Substitutions in a helical minibinder against dCTP deaminase

The starting design is a 64-residue minibinder that lays two helices against dCTP deaminase from Alphaproteobacteria. Nothing here is measured in a laboratory: every structure and every outcome is a computer prediction.

Target sequence: MKLSDIDIRRYLEAGWLAIDPLVERHIGPMSVDLSLATRFLFFKHSQLELINVRESTLKDELKQADLMDEIDVGHEGKFILQPGQFALGSTVERVSLPNDLAGWLDGRSSLARVGLMVHATAHTLEPGWDGAITLEFFNAGNVALALHPGVRICAVSFEKLSTPVERDYGEKGGRYQGQQGPQASRLNG

Starting design: SEATLKAERRVRRFHRRVMSLLRARLQAAREEGGAKGERKIAHTHHKMENMRRQFDAAMDGIRQ

This is the structural model for those sequences.
């Protein structure tokens, strides 16, 4: 059973569901819009072009060849996503689910229409989930896209389980438990 | 146009990559079984449906 806006508000007021920060106007009839945060991860294009091959230092150079760079563009900045570029970001909002709710994440078709493909890295928001949500971005279009922190980037809806789960996400040491920003180590996730 | 075809190829490649990841998750959820496995199956199908909607919207936008 999906929660309506009245049910969502009741869960929030009771402290069973937490969305922090909560933006009241983001609560829709059956979902809550989530906002894009300021930190992004992207691949270093040029670092794979220069690897010094020396027996004694090869391990150190491979450690320095991070898969992704990080940038914090700030609340007034923007991240420029070039045609064909992939990046990771996250939601501003931290979502905490009780043991009787699961979360469903949706990207926005309006963004896909301008070439921005969005995929939530977390497979599902299981009961007991607590953290921000990592998002994958891809610019499939032919023009650069400016991603502004604070824009509504995805939506979450909630499904009530008939009975609470016996062991929730946090009790099993979930991969994304407690995350506050994008997590490159969880790309396969 | 060439630009249109290039954008269409990007959309198809991204869609194919994400669907491949989701199919692998679907297989793992089926092997897990139980109530948790069933929830993961449902959530994976939901993500596949959302990705299909994004694919359709992107193709519509490119072709306009």

On binder helix 1, R10 and F14 lie against the target's F138, V18 rests on target H119, and R25 hydrogen-bonds to the backbone of target T121. On helix 2, A42, H43 and H46 gather around target W104, while K47, N50 and Q54 hydrogen-bond to the target's backbone. Each variant is made from, and compared with, the working design, meaning the best so far.

The first variant is A58D, at a helix 2 alanine that only grazes target A112, R113 and M117. It is a much poorer predicted binder, with no reliable placement on the target, and is dropped. Despite the nearby arginine, aspartate may be too large or too costly to strip of water here.

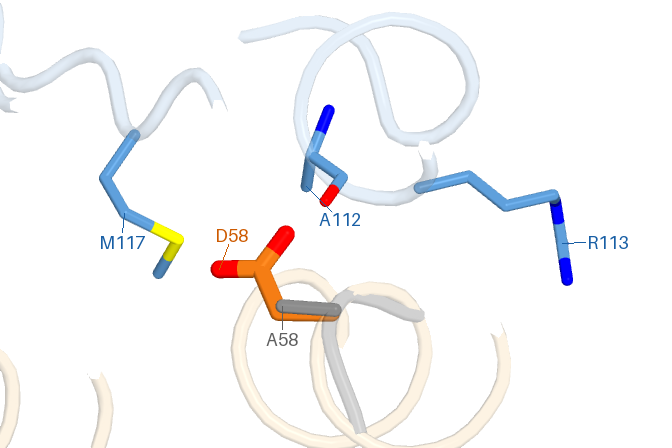
A58D laid onto the starting design's pose near target A112, R113 and M117, with the old side chain gray, the new one orange and target residues blue. Here and below, any dashes link polar atoms that lie close in one sampled model; the description keeps to bonds found in a majority of the models.

V11M lengthens a helix 1 valine that just brushes target A140. The substitution is expected to reduce affinity and is not kept. Methionine does reach target M117 and A140, and binder Q54 gains contact with target G107, but binder R10 loses its hydrogen bond to target N142 and binder V18 leaves target H119. The longer side chain may nudge helix 1 out of place.

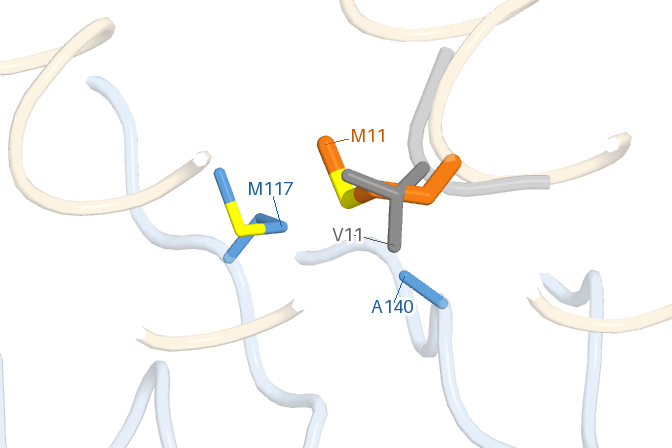
V11M beside target M117 and A140.

Next, V18A shortens the valine resting on target H119, while K47R replaces a lysine that hydrogen-bonds to the backbone of target A120 and H123. Together they are expected to reduce affinity sharply, and both are set aside. No dependable pose emerges, and this variant alone cannot show which substitution is responsible.

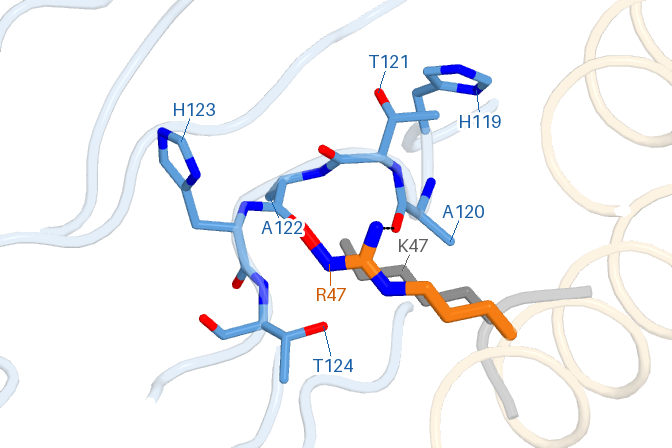
K47R with the target stretch from H119 to T124.

R10Q comes paired with R17V. Binder R10 lies against target F138 and A140 and hydrogen-bonds to N142 and the backbone of G141, whereas binder R17 has no consistent partner. The result is a far poorer predicted binder without a settled pose. Glutamine lacks arginine's reach and charge, a plausible cause, although R17V may contribute.

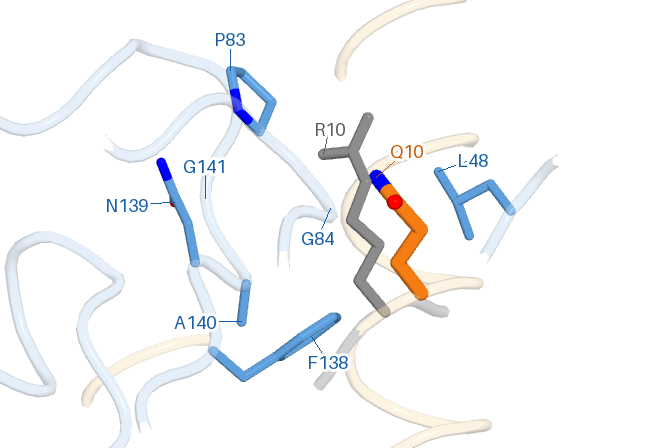
R10Q near target F138, A140 and G141.

Another variant combines R10Q with F14L, changing both that arginine and the phenylalanine lying on target M117 and F138. Predicted affinity falls steeply, and the starting design stays. With no trustworthy pose, one can only infer that shrinking both side chains leaves this hydrophobic patch poorly covered.

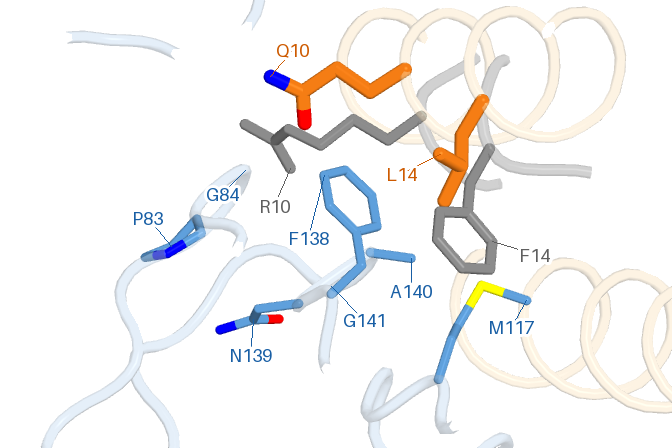
R10Q and F14L near target M117, F138, A140 and G141.

A42Y and A58V enlarge two helix 2 alanines, the first against target W104 and the second at the edge of target A112, R113 and M117. This is a much poorer predicted binder, again lacking a clear placement. Either site could be short of room; crowding at position 58 would also fit the A58D result.

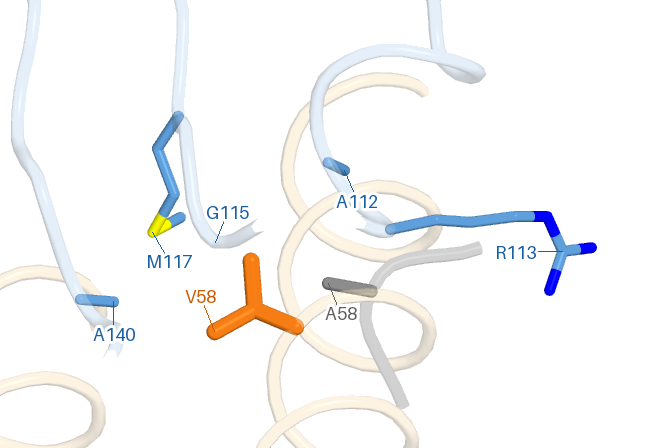
A58V near target A112, R113 and M117.

K47R now appears alone, replacing the lysine bonded to the backbone of target A120 and H123. It is expected to enhance affinity, and it becomes the working design. Arginine keeps those bonds, adds others to target H119 and the backbone of A122, and lies against A120. Its broad guanidinium group carries several hydrogen-bond donors, which probably suits a loop offering backbone carbonyls. Binder Q54 and A58 settle onto target S109 and A112, respectively, though binder N50 loses its bond to target D106 and binder M51 leaves target H119. In hindsight, V18A is the likely liability in the earlier pair.

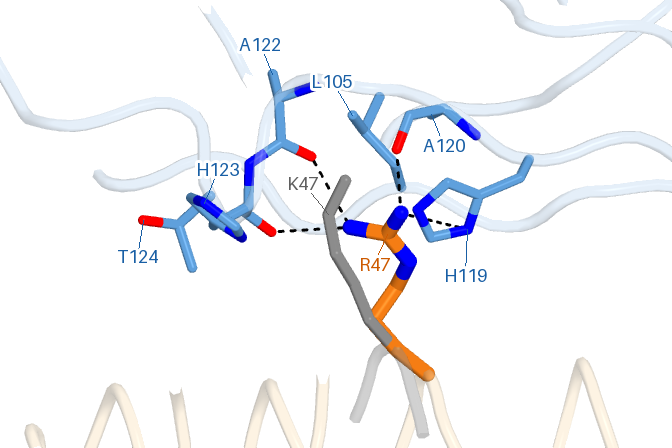
K47R among target H119, A120, A122 and H123.

With R47 in place, R10D is tried alongside R17T. Binder R10 now touches target P83 as well as its earlier partners, and binder R17 rests on target L48. The pair is expected to reduce affinity greatly and yields no credible pose. Aspartate is short and cannot donate hydrogen bonds as arginine does. Every variant replacing R10 has fared badly, but each carries a second substitution, so the evidence is indirect.

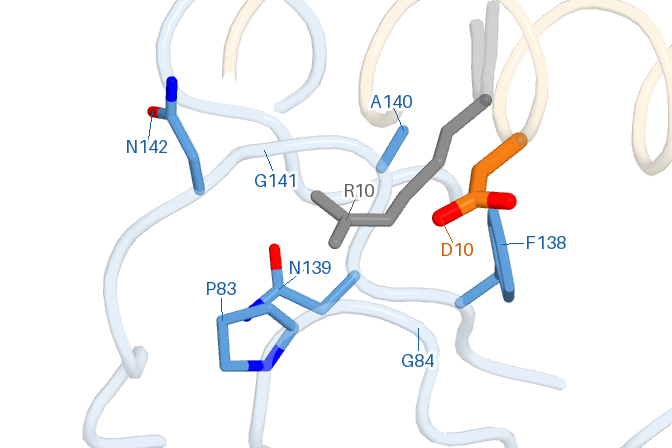
R10D near target P83, F138, A140, G141 and N142.

V18N puts a polar amide in place of the valine on target H119. This single substitution makes a far poorer predicted binder, whose position cannot be pinned down. The histidine ring seems to favor a nonpolar neighbor, and asparagine is also a weak helix former.

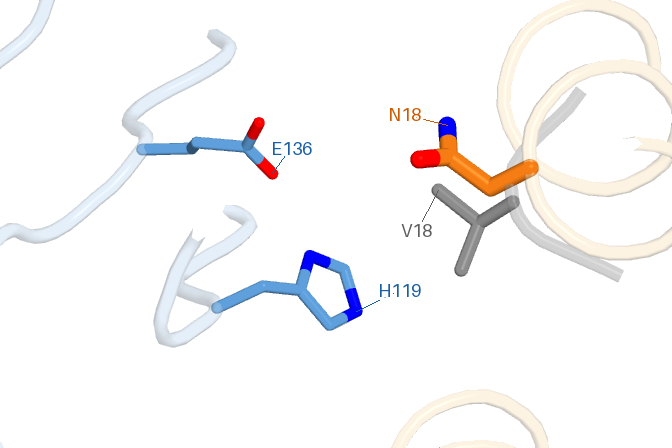
V18N with target H119 and E136.

The next variant joins A7T, at an alanine skimming target A140, G141 and N142, with R53E. Binder R53 formed a salt bridge with target D106 at the start but now only brushes target S109. Predicted binding is much weaker, no firm pose is found, and neither is kept. Threonine might crowd the loop, or glutamate might be repelled by D106; the pair leaves this open.

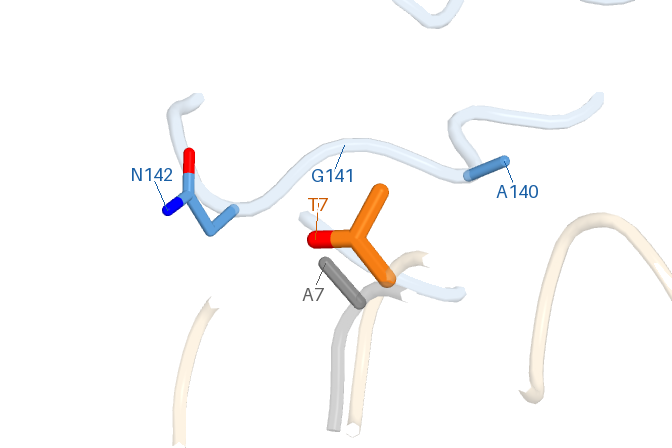
A7T next to target A140, G141 and N142.

R47M and R53T remove two arginines, one bonded to target H119 and the backbone of A120, A122 and H123, the other grazing target S109. The variant is a much poorer predicted binder. Methionine merely skims target H119 and A120, while threonine still brushes S109. Binder M51 regains target H119, but binder Q54 and A58 lose the contacts that arrived with K47R. Methionine's inability to donate hydrogen bonds is the likeliest explanation, though R53T is not tested separately.

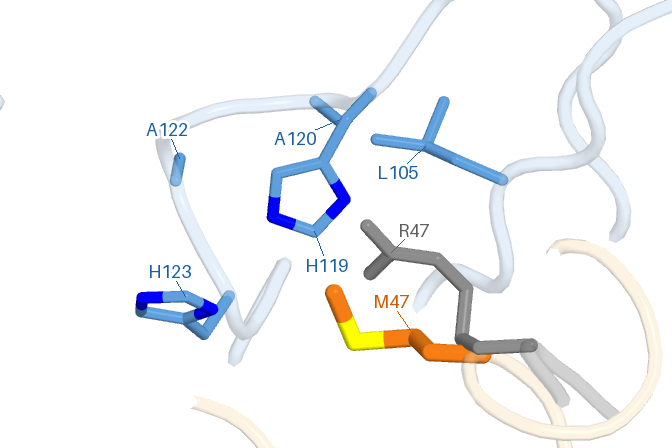
R47M among target H119, A120, A122 and H123.

V18T swaps one methyl of the valine on target H119 for a hydroxyl. It is expected to reduce affinity substantially and is discarded. Threonine holds no lasting target contact, binder R10 leaves target P83, and binder R47 loses its packing on target A120 and its bond to the backbone of A122. Alanine, asparagine and threonine all offer less nonpolar surface than valine, suggesting that this small hydrophobic contact helps seat both helices.

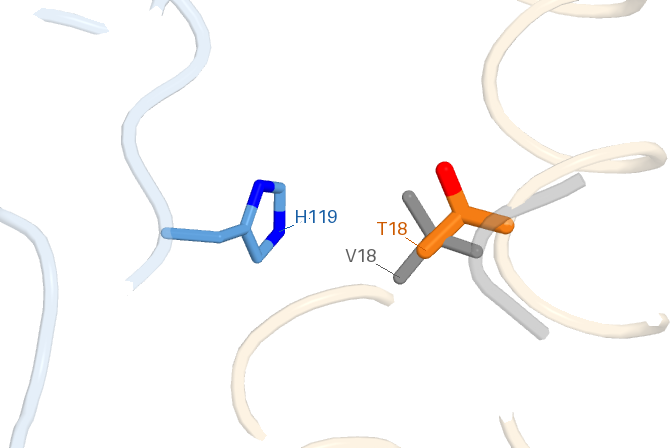
V18T beside target H119.

On helix 2, K40H replaces a lysine that hardly touches target E126, and T44A trims a threonine with no regular partner. This is a better predicted binder, and both substitutions join R47 in the working design. H40 lies against target H123 and E126, hydrogen-bonds to E126 and makes a backbone hydrogen bond with H123, which A44 lightly touches. Binder R39 trades its contact with target L161 for a salt bridge to E126. The compact histidine ring may fit this loop better than lysine, while alanine favors a helix and frees space; their contributions cannot be separated.

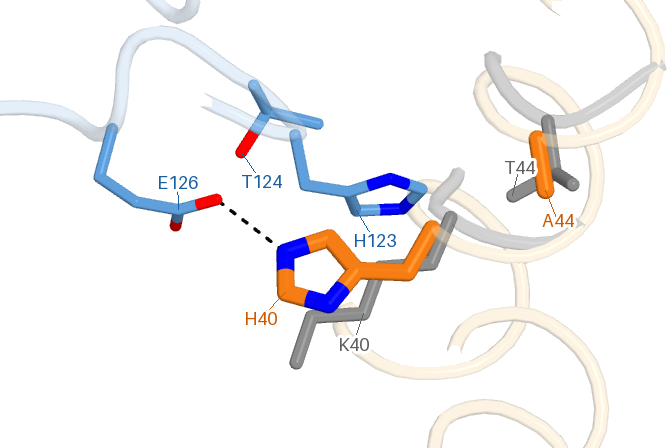
K40H and T44A with target H123, T124 and E126.

H15F changes a helix 1 histidine with no stable target contact, accompanied by R53E at the arginine brushing target S109. Predicted affinity is essentially unchanged, so the working design stands. F15 finds no steady partner and E53 still only grazes S109, while binder H40 and R47 lose their packing on target H123 and A120, respectively. Position 53 appears tolerant, which points toward A7T and R47M in the earlier pairs, although the surrounding sequence differs.

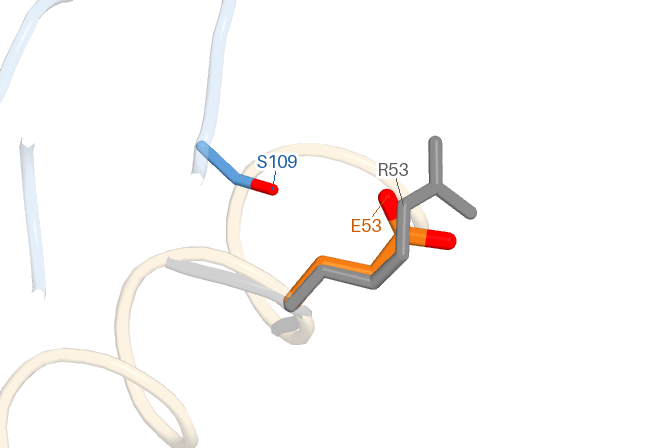
R53E near target S109.

F14L is paired with H40Q, altering the phenylalanine on target M117 and F138 and the histidine engaging target H123 and E126. These substitutions are expected to reduce affinity severely and are not adopted. No convincing pose remains. Each removes a ring from a contact site, and either could matter; the other variant containing F14L also lost its pose.

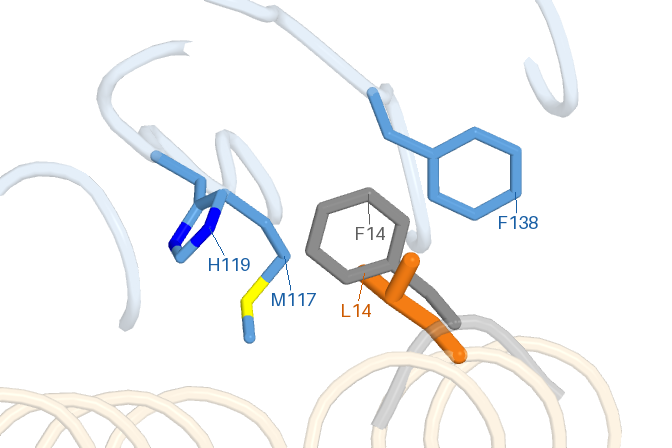
F14L near target M117, H119 and F138.

The best design overall carries K40H, T44A and K47R. It is a far better predicted binder than the starting design, with a confidently modelled interface.

Final design: SEATLKAERRVRRFHRRVMSLLRARLQAAREEGGAKGERHIAHAHHRMENMRRQFDAAMDGIRQ

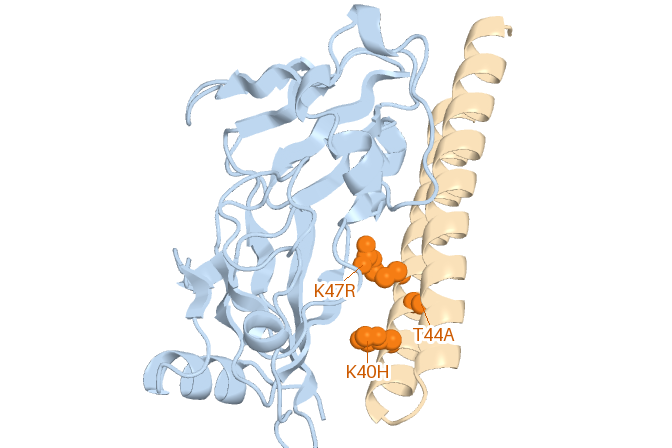
The whole final complex, with the target pale blue, the binder pale orange and side chains that differ from the start as orange spheres.

For this target, the predictions favor a binder that grips the stretch from H119 to E126. The clearest evidence supports arginine at binder position 47, donating hydrogen bonds to the loop backbone, and nonpolar valine at 18, against target H119. Histidine at 40 and alanine at 44 are favored as a pair beside target H123 and E126.

On helix 1, the predictions also favor keeping the long arginine at 10 by target G141 and N142 and the aromatic ring at 14 on target M117 and F138, though both inferences rest on paired substitutions. Binder H43, H46, N50 and Q54 hold contacts around target W104 and D106 to A112 but remain untested.

The changes predicted to be worth avoiding are smaller or polar residues at 18, loss of hydrogen-bond donors at 47, methionine at 11 and aspartate at 58. More tentatively, the alanines at 7, 42 and 58 are best kept small. Positions 15 and 53 look more forgiving, but changing them together brings no predicted gain.